# Side-chain requirements of a minibinder against a DUF4440 domain-containing protein

The site on this DUF4440 domain-containing protein poses a problem of mixed chemistry. Its strands and flanking loops place charged side chains close to aromatic and aliphatic ones, so a binder must cover nonpolar surface while accommodating groups that prefer water. All structures and binding effects described here are computed, and none has been measured.

Target sequence: MSEPPAIPPLPELQQATFDAAELENLLRDIAACARLTEVIPKYAATGHVTEAPTLTLEDGRRLLLEGAARAVQFRYRYEDADWWDTVMALPGGQFRLVRIRHDFDCPP

Starting minibinder, 84 residues: QGRKVVISKEFKKKVKKLSEEKKKILKEIYENLSKFVNAKSKKDAKKYKKKIEALLKKMEGTKNYNFFRYEILSNIIIAEEIRQ

Backbone model:
């Protein structure tokens, strides 16, 4: 069941559910068209990482596909905006995307 | 075993530039965020979320406020999505 985010307003919140092939397409598009700035594993299962390690796009892909992380956030610059794509692994080989576009210089 | 909130490198850099007052507010936010992510009931989760929102209002006007707000709210939204 999807509703608008429970937290007050993030601009430009987008959500989707997709499969592994669509995940591969997303990551290929980021690699080809954007400038990756950070890859962040979210909610590490072992609970020992408090500061994000330096990860590549391929590292994020692997963590998601192998189930080693519940979610990975891909941060990149594209079309003069900052984008945060958080991909969460779901049962049955599906993935949930939560995408946020930022203009960090704009007021809330 | 509890879930740990992961802080981005950019977040950590921006925190170092804050006053001690603002660092203290962010520390309290992240204490409540950790409790929110690990909450075992919807009632507890709602309580921690409200506390985070109240503390976040105290950060208004701070340099890089939108960045801090998005980082914190992003963690809340992700945790809510995982719960579904």
């Amino acid at each position: 069941m999807s509703e608008p985010p429970a937290i007050p307003p993030l601009p430009e919140l987008q959500q989707a559910t997709f499969d592994a092939a669509e995940l591969e397409n997303l990551l290929r598009d980021i690699a080809a068209c954007a400038r990756l700035t950070e890859v962040i594993p979210k909610y590490a299962a072992t609970g020992h990482v408090t500061e994000a390690p330096t990860l590549t796009l391929e590292d994020g892909r692997r963590l998601l596909l192998e189930g080693a992380a519940r979610a990975v956030q891909f941060r990149y610059r594209y079309e003069d905006a900052d984008w945060w794509d958080t991909v969460m692994a779901l049962p049955g080989g599906q993935f949930r995307l939560v995408r946020i576009r930022h203009d960090f210089d704009c007021p809330p | 075993q509890g879930r740990k909130v992961v802080i981005s490198k950019e977040f950590k850099k921006k925190v170092k530039k804050l006053s001690e007052e603002k660092k203290k507010i962010l520390k309290e936010i992240y204490e409540n965020l950790s409790k929110f992510v690990n909450a075992k009931s919807k009632k507890d989760a709602k309580k921690y979320k409200k506390k985070i929102e109240a503390l976040l209002k105290k950060m208004e006007g701070t340099k890089n406020y939108n960045f801090f707000r998005y980082e914190i709210l992003s963690n809340i939204i992700i945790a809510e999505e995982i719960r579904q």

The binder meets the target mainly through its N-terminal loop, the start of helix 1 and one face of helix 4. Each design is made from, and compared with, the best sequence so far, called the incumbent. Substitutions are always in the binder.

## The N-terminal loop and helix 4

V6M+E71M is expected to be a much weaker binder than the starting sequence. In the incumbent, loop residue V6 rests against target A52, while E71 on helix 4 forms a salt bridge with target R75 and lies against target W84. The variant cannot be placed reliably on the target. Loss of the charge pair is a plausible cause, although the two substitutions are not separated.

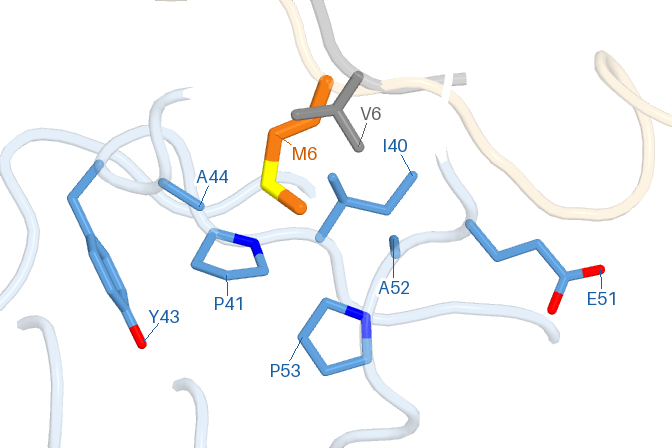
V6M near target I40, P41 and A52, with the old side chain in gray, the new one in orange and target residues in blue. The close-ups each come from a single predicted structure, whose polar contacts are dashed; the description keeps to bonds found in a majority of the models.

F67Q, on helix 4, is predicted to weaken binding. The phenylalanine sits against target W84 and F104, and with glutamine no dependable binding arrangement emerges. A polar amide is probably a poor replacement for a ring in this aromatic cluster.

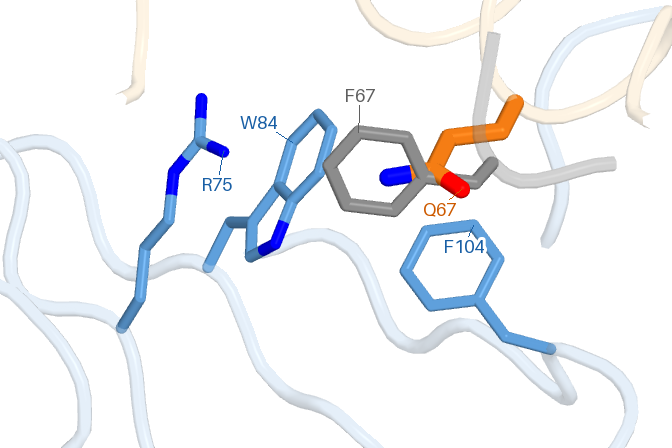
F67Q beside target R75, W84 and F104.

E71I+I76K is predicted to destabilize the complex severely. Isoleucine cannot keep the salt bridge to target R75, and lysine adds charge at a helix 4 position that has no consistent target contact. The binder's placement again becomes uncertain. Removal of E71 is the feature shared with V6M+E71M, which suggests that the carboxylate matters.

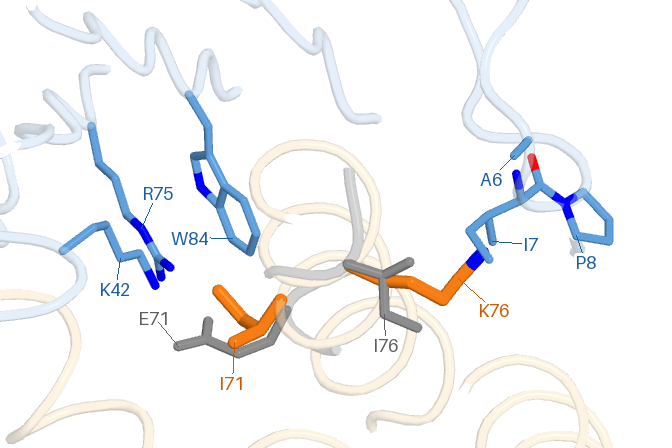
E71I+I76K laid onto the earlier design's pose, with target K42, R75 and W84.

N66G+I76K is predicted to be harmful. Binder position 66 only grazes target F104 with either residue, and position 76 stays without a regular partner. Elsewhere, binder V5 gains contact with target Y43 and binder Y70 loses target L10. The local contacts explain little, though glycine may loosen helix 4.

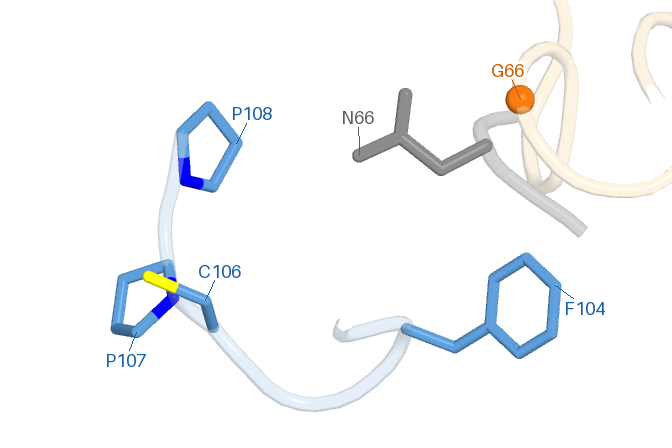
N66G near target F104, C106, P107 and P108.

E81L, near the end of helix 4, is predicted to strengthen binding and becomes the incumbent. The glutamate touches target M88 and V98 and forms a salt bridge with target R96. Leucine keeps only the M88 contact, and binder I7 also loses a backbone hydrogen bond to target A52. The gain therefore does not come from added contacts. A likely reason is that holding a carboxylate against nonpolar side chains costs more in lost hydration than the salt bridge repays.

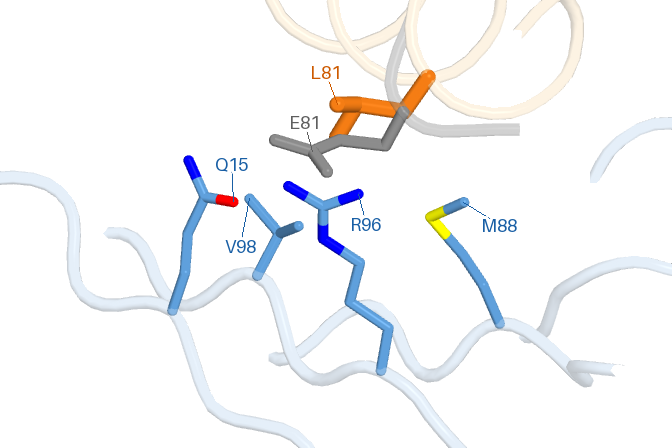
E81L among target Q15, M88, R96 and V98.

## The start of helix 1 and the aromatic patch

S8N+R69M is expected to be a weaker binder. Loop residue S8 hydrogen-bonds to target R75, whereas asparagine bonds to target E38 instead; both touch target I40. Neighbouring binder K9 loses its packing with target E38 and T54, and binder F67 loses target F104. On helix 4, position 69 exchanges glancing contact with target P9 and L10 for equally light contact with target I7. The rearranged polar network may be responsible, but neither substitution is isolated here.

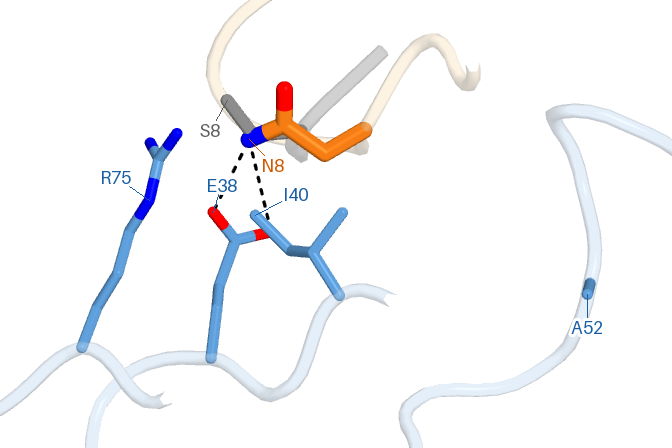
S8N with target E38, I40, A52 and R75.

K12R, on helix 1, is predicted to leave binding about the same and is not retained. Arginine preserves the salt bridge to target E51 and adds packing against it. New backbone hydrogen bonds from binder K4 and I7 to target A44 and A52 bring no evident benefit. Either positive side chain appears to serve.

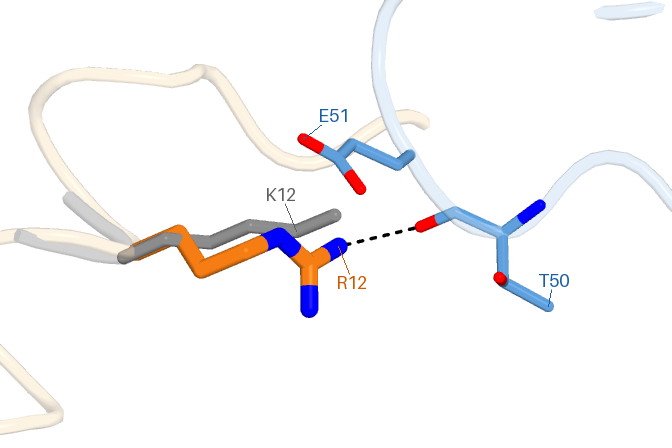
K12R next to target T50 and E51.

Y70T is predicted to stabilize the complex, and it joins E81L in the incumbent. The tyrosine on helix 4 contacts target P11, W84, H102 and F104, and the smaller threonine keeps all but P11. Binder R69 also gains a hydrogen bond to the backbone of target P8. A ring seems unnecessary here, and removing its rigid bulk may let the helix settle more comfortably.

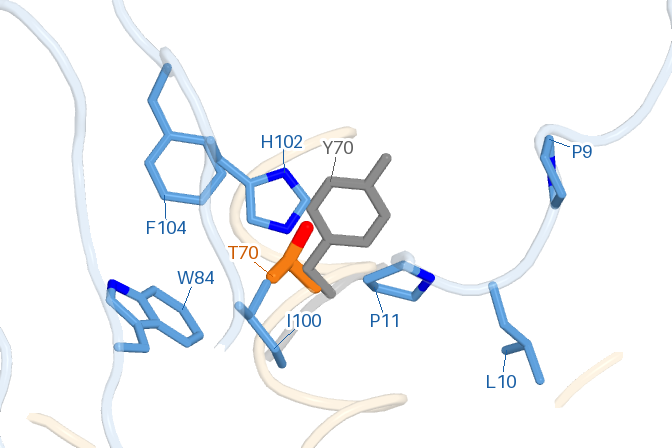
Y70T surrounded by target P11, W84, H102 and F104.

## The loop and the C-terminal end of helix 4

V6Y+I77T is predicted to weaken binding. In the loop, valine contacts target I40 and A52, while tyrosine leaves I40 and spreads over target P41, T50, A52 and P53. On helix 4, threonine meets target L10 where isoleucine only brushes target L13. Hydrogen bonds from binder K9 to the target A52 backbone and from binder S74 to target Q73 disappear. The broader contact may come at the expense of polar geometry, through either substitution.

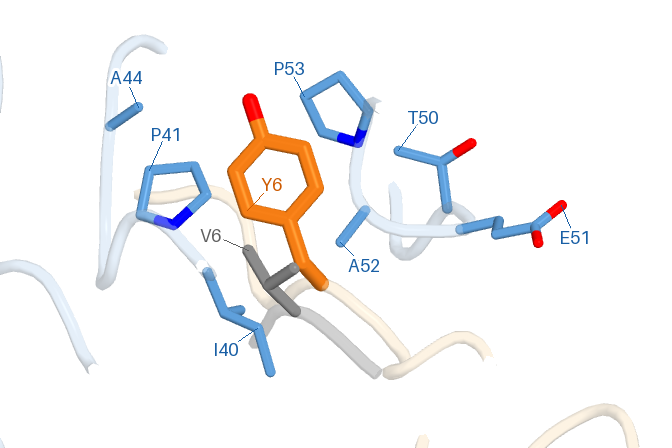
V6Y with target I40, P41, T50, A52 and P53.

The reversion L81E is predicted to destabilize the complex, so leucine stays. Glutamate keeps target M88, recovers the target V98 contact and R96 salt bridge, and adds a hydrogen bond to target Q15, while binder I78 loses target V98. The preference for leucine thus holds in a second background, consistent with a penalty for placing an acid on this partly nonpolar surface.

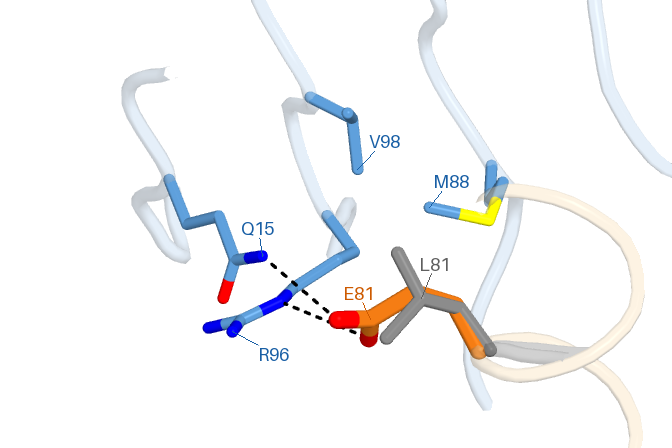
L81E among target Q15, M88, R96 and V98.

V6M+I82A is expected to give a weaker binder. Methionine keeps target A52 but exchanges target I40 for P41 and A44. At the helix end, alanine gives up isoleucine's packing against target Y43 and R70, making only a backbone hydrogen bond to the latter. Binder K9 shifts a hydrogen bond from target A52 to T54, and binder I78 loses target V98. Either reduced nonpolar coverage or a displaced loop could account for the result.

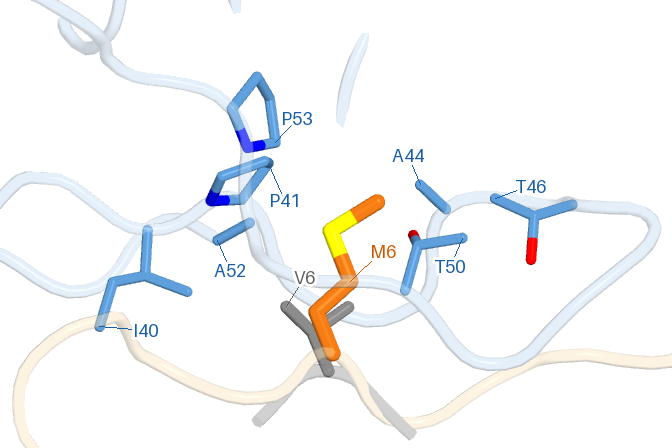
V6M near target I40, P41, A44 and A52.

## Helix 1, the adjoining loop and the aromatic patch

K9Q, on helix 1, is predicted to be harmless but offers no gain, and the incumbent keeps lysine. Glutamine retains the backbone hydrogen bond and packing with target E38 while losing target T54 and A52. Binder E10 gains a backbone bond to target E38, and binder V5 meets target Y43. These may compensate, and the charge appears dispensable.

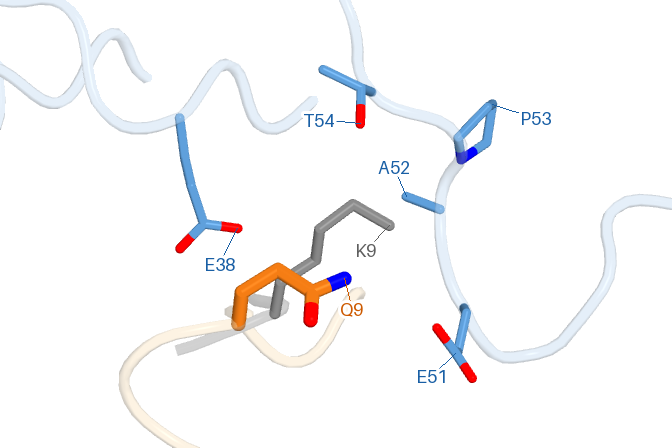
K9Q beside target E38, A52, P53 and T54.

F67N is predicted to weaken binding greatly. Phenylalanine spans target W84 and F104, but the short, polar asparagine reaches only F104. Contacts also shift at the start of helix 1, where binder K9 loses its packing with target E38 and T54. Together with F67Q, this single substitution suggests that the position needs a large nonpolar face.

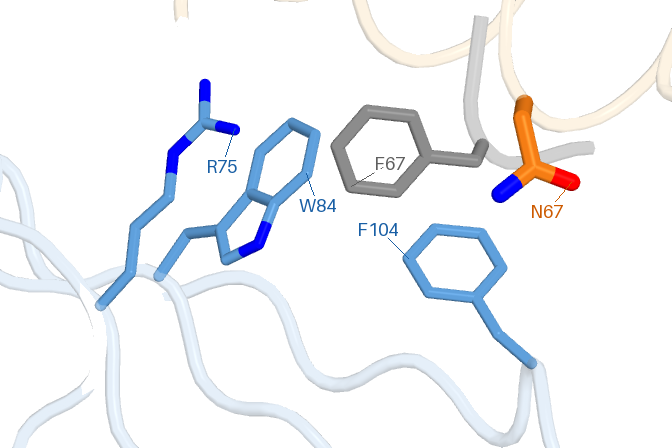
F67N with target R75, W84 and F104.

V5L is predicted to have essentially no effect on binding and is not carried forward. The loop valine lightly touches target Y43 and T50, and the longer leucine makes fuller contact with Y43. That extra packing apparently contributes little.

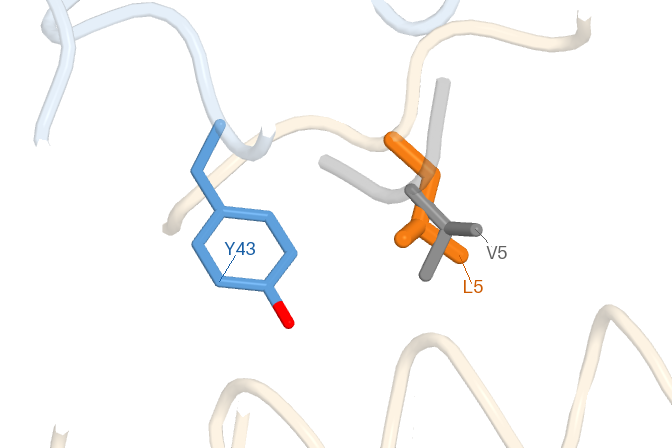
V5L alongside target Y43.

K12R, now in the Y70T+E81L background, is again predicted to be neutral, and lysine remains. Both side chains lie against target E51 and form a salt bridge with it. An added hydrogen bond from binder K9 to target T54 makes no evident difference.

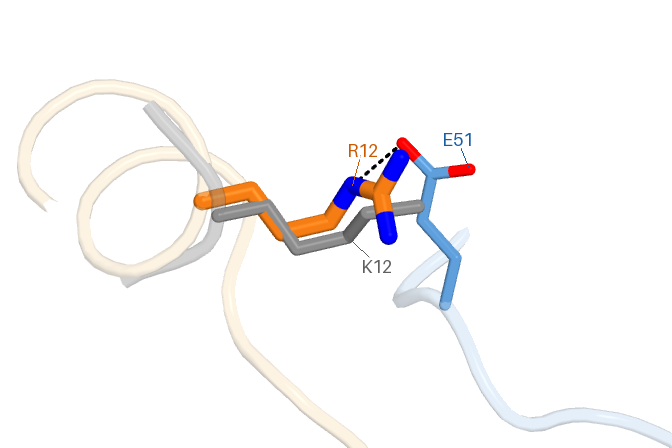
K12R near target T50 and E51.

## The N-terminus and the face of helix 4

R3F+T70R is expected to be a much stronger binder and becomes the incumbent. Binder R3 lies against target Y43, close to the like charge of target R70. Phenylalanine removes that charge and rests on target K42. Binder G2 now makes a backbone hydrogen bond to target R70, and binder K4 pairs its backbone with target Y43, which loses its contacts with binder V37, N75 and I82.

On helix 4, the new binder R70 keeps threonine's contacts with target W84, H102 and F104, extends to target L10 and P11, and hydrogen-bonds to H102. Its flexible chain may fill this space more readily than tyrosine's ring. Both relief of repulsion and improved fit are plausible, and their shares cannot be separated.

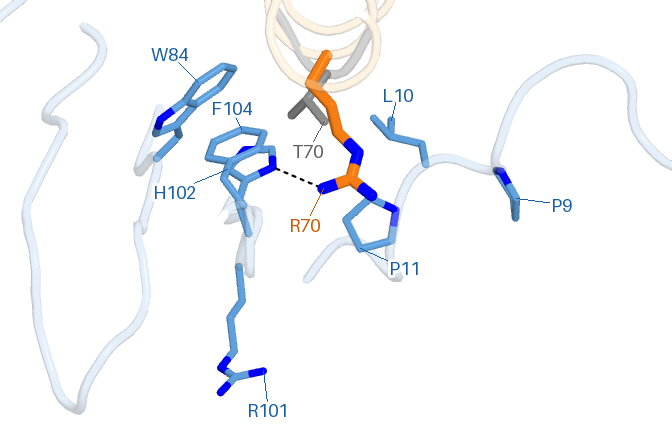
T70R among target L10, P11, W84, H102 and F104.

F3Y+L81D is predicted to be very harmful. Tyrosine contacts target K42 just as phenylalanine does. Aspartate keeps leucine's contact with target M88, adds target V98, and forms a hydrogen bond to target Q15 and a salt bridge with target R96. Binder K4, S8 and R70 lose packing with target Y43, I40 and W84, respectively. The glutamate results make the acid the likelier cause, although F3Y may contribute.

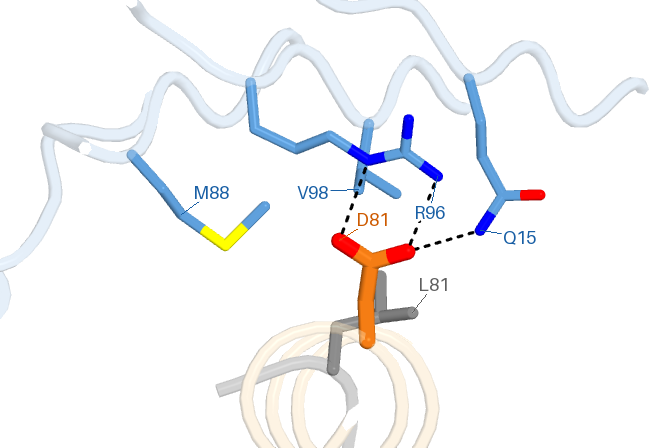
L81D with target Q15, M88, R96 and V98.

R69M alone is predicted to leave the complex about as stable and is not adopted. Arginine only skims target P8 and L10, methionine has no lasting partner, and binder R70 loses target L10. This tolerance points to S8N as the more probable liability in S8N+R69M, although the backgrounds differ.

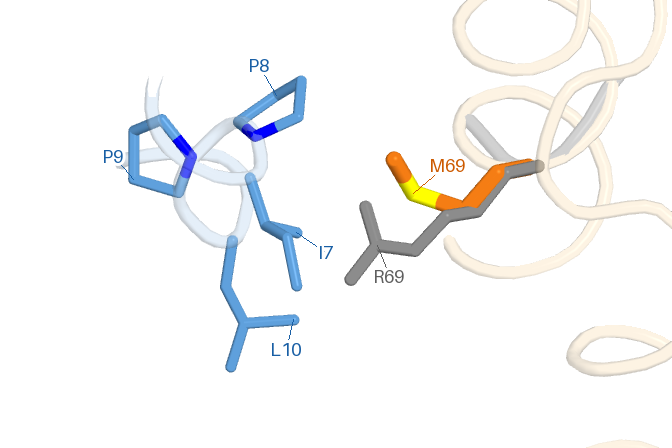
R69M near target I7, P8, P9 and L10.

## The resulting interface

The best design carries R3F+Y70R+E81L relative to the start. It is expected to be a much stronger binder than the starting sequence, and its interface is predicted with confidence.

Final sequence: QGFKVVISKEFKKKVKKLSEEKKKILKEIYENLSKFVNAKSKKDAKKYKKKIEALLKKMEGTKNYNFFRREILSNIIIAELIRQ

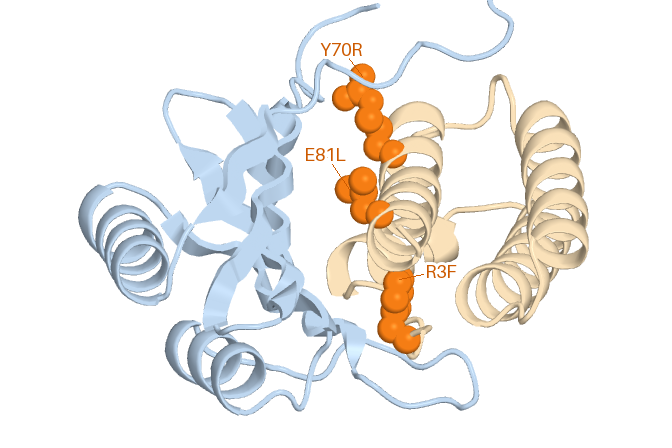
The whole final complex, with the target in pale blue, the binder in pale orange and the side chains that differ from the start as orange spheres.

The predictions favor a binder whose N-terminal loop pairs its backbone with target Y43, A45, T50 and A52 while helix 4 covers the nonpolar surface. On that helix, they favor an aromatic residue at 67 against target W84 and F104, and leucine at 81 against target M88. Evidence from paired substitutions also supports arginine at binder position 70, glutamate at 71 opposite target R75, and isoleucine at 82. In the binder's loop, similarly paired evidence supports phenylalanine at 3, a compact valine at 6 and serine at 8. Binder positions 5, 9, 12 and 69 tolerate the replacements tried.

The predictions disfavor amides at binder position 67 and acids at 81, even when the acid forms a salt bridge. Less directly, they argue against removing the charge at binder position 71, enlarging position 6, or placing a positive side chain beside target R70.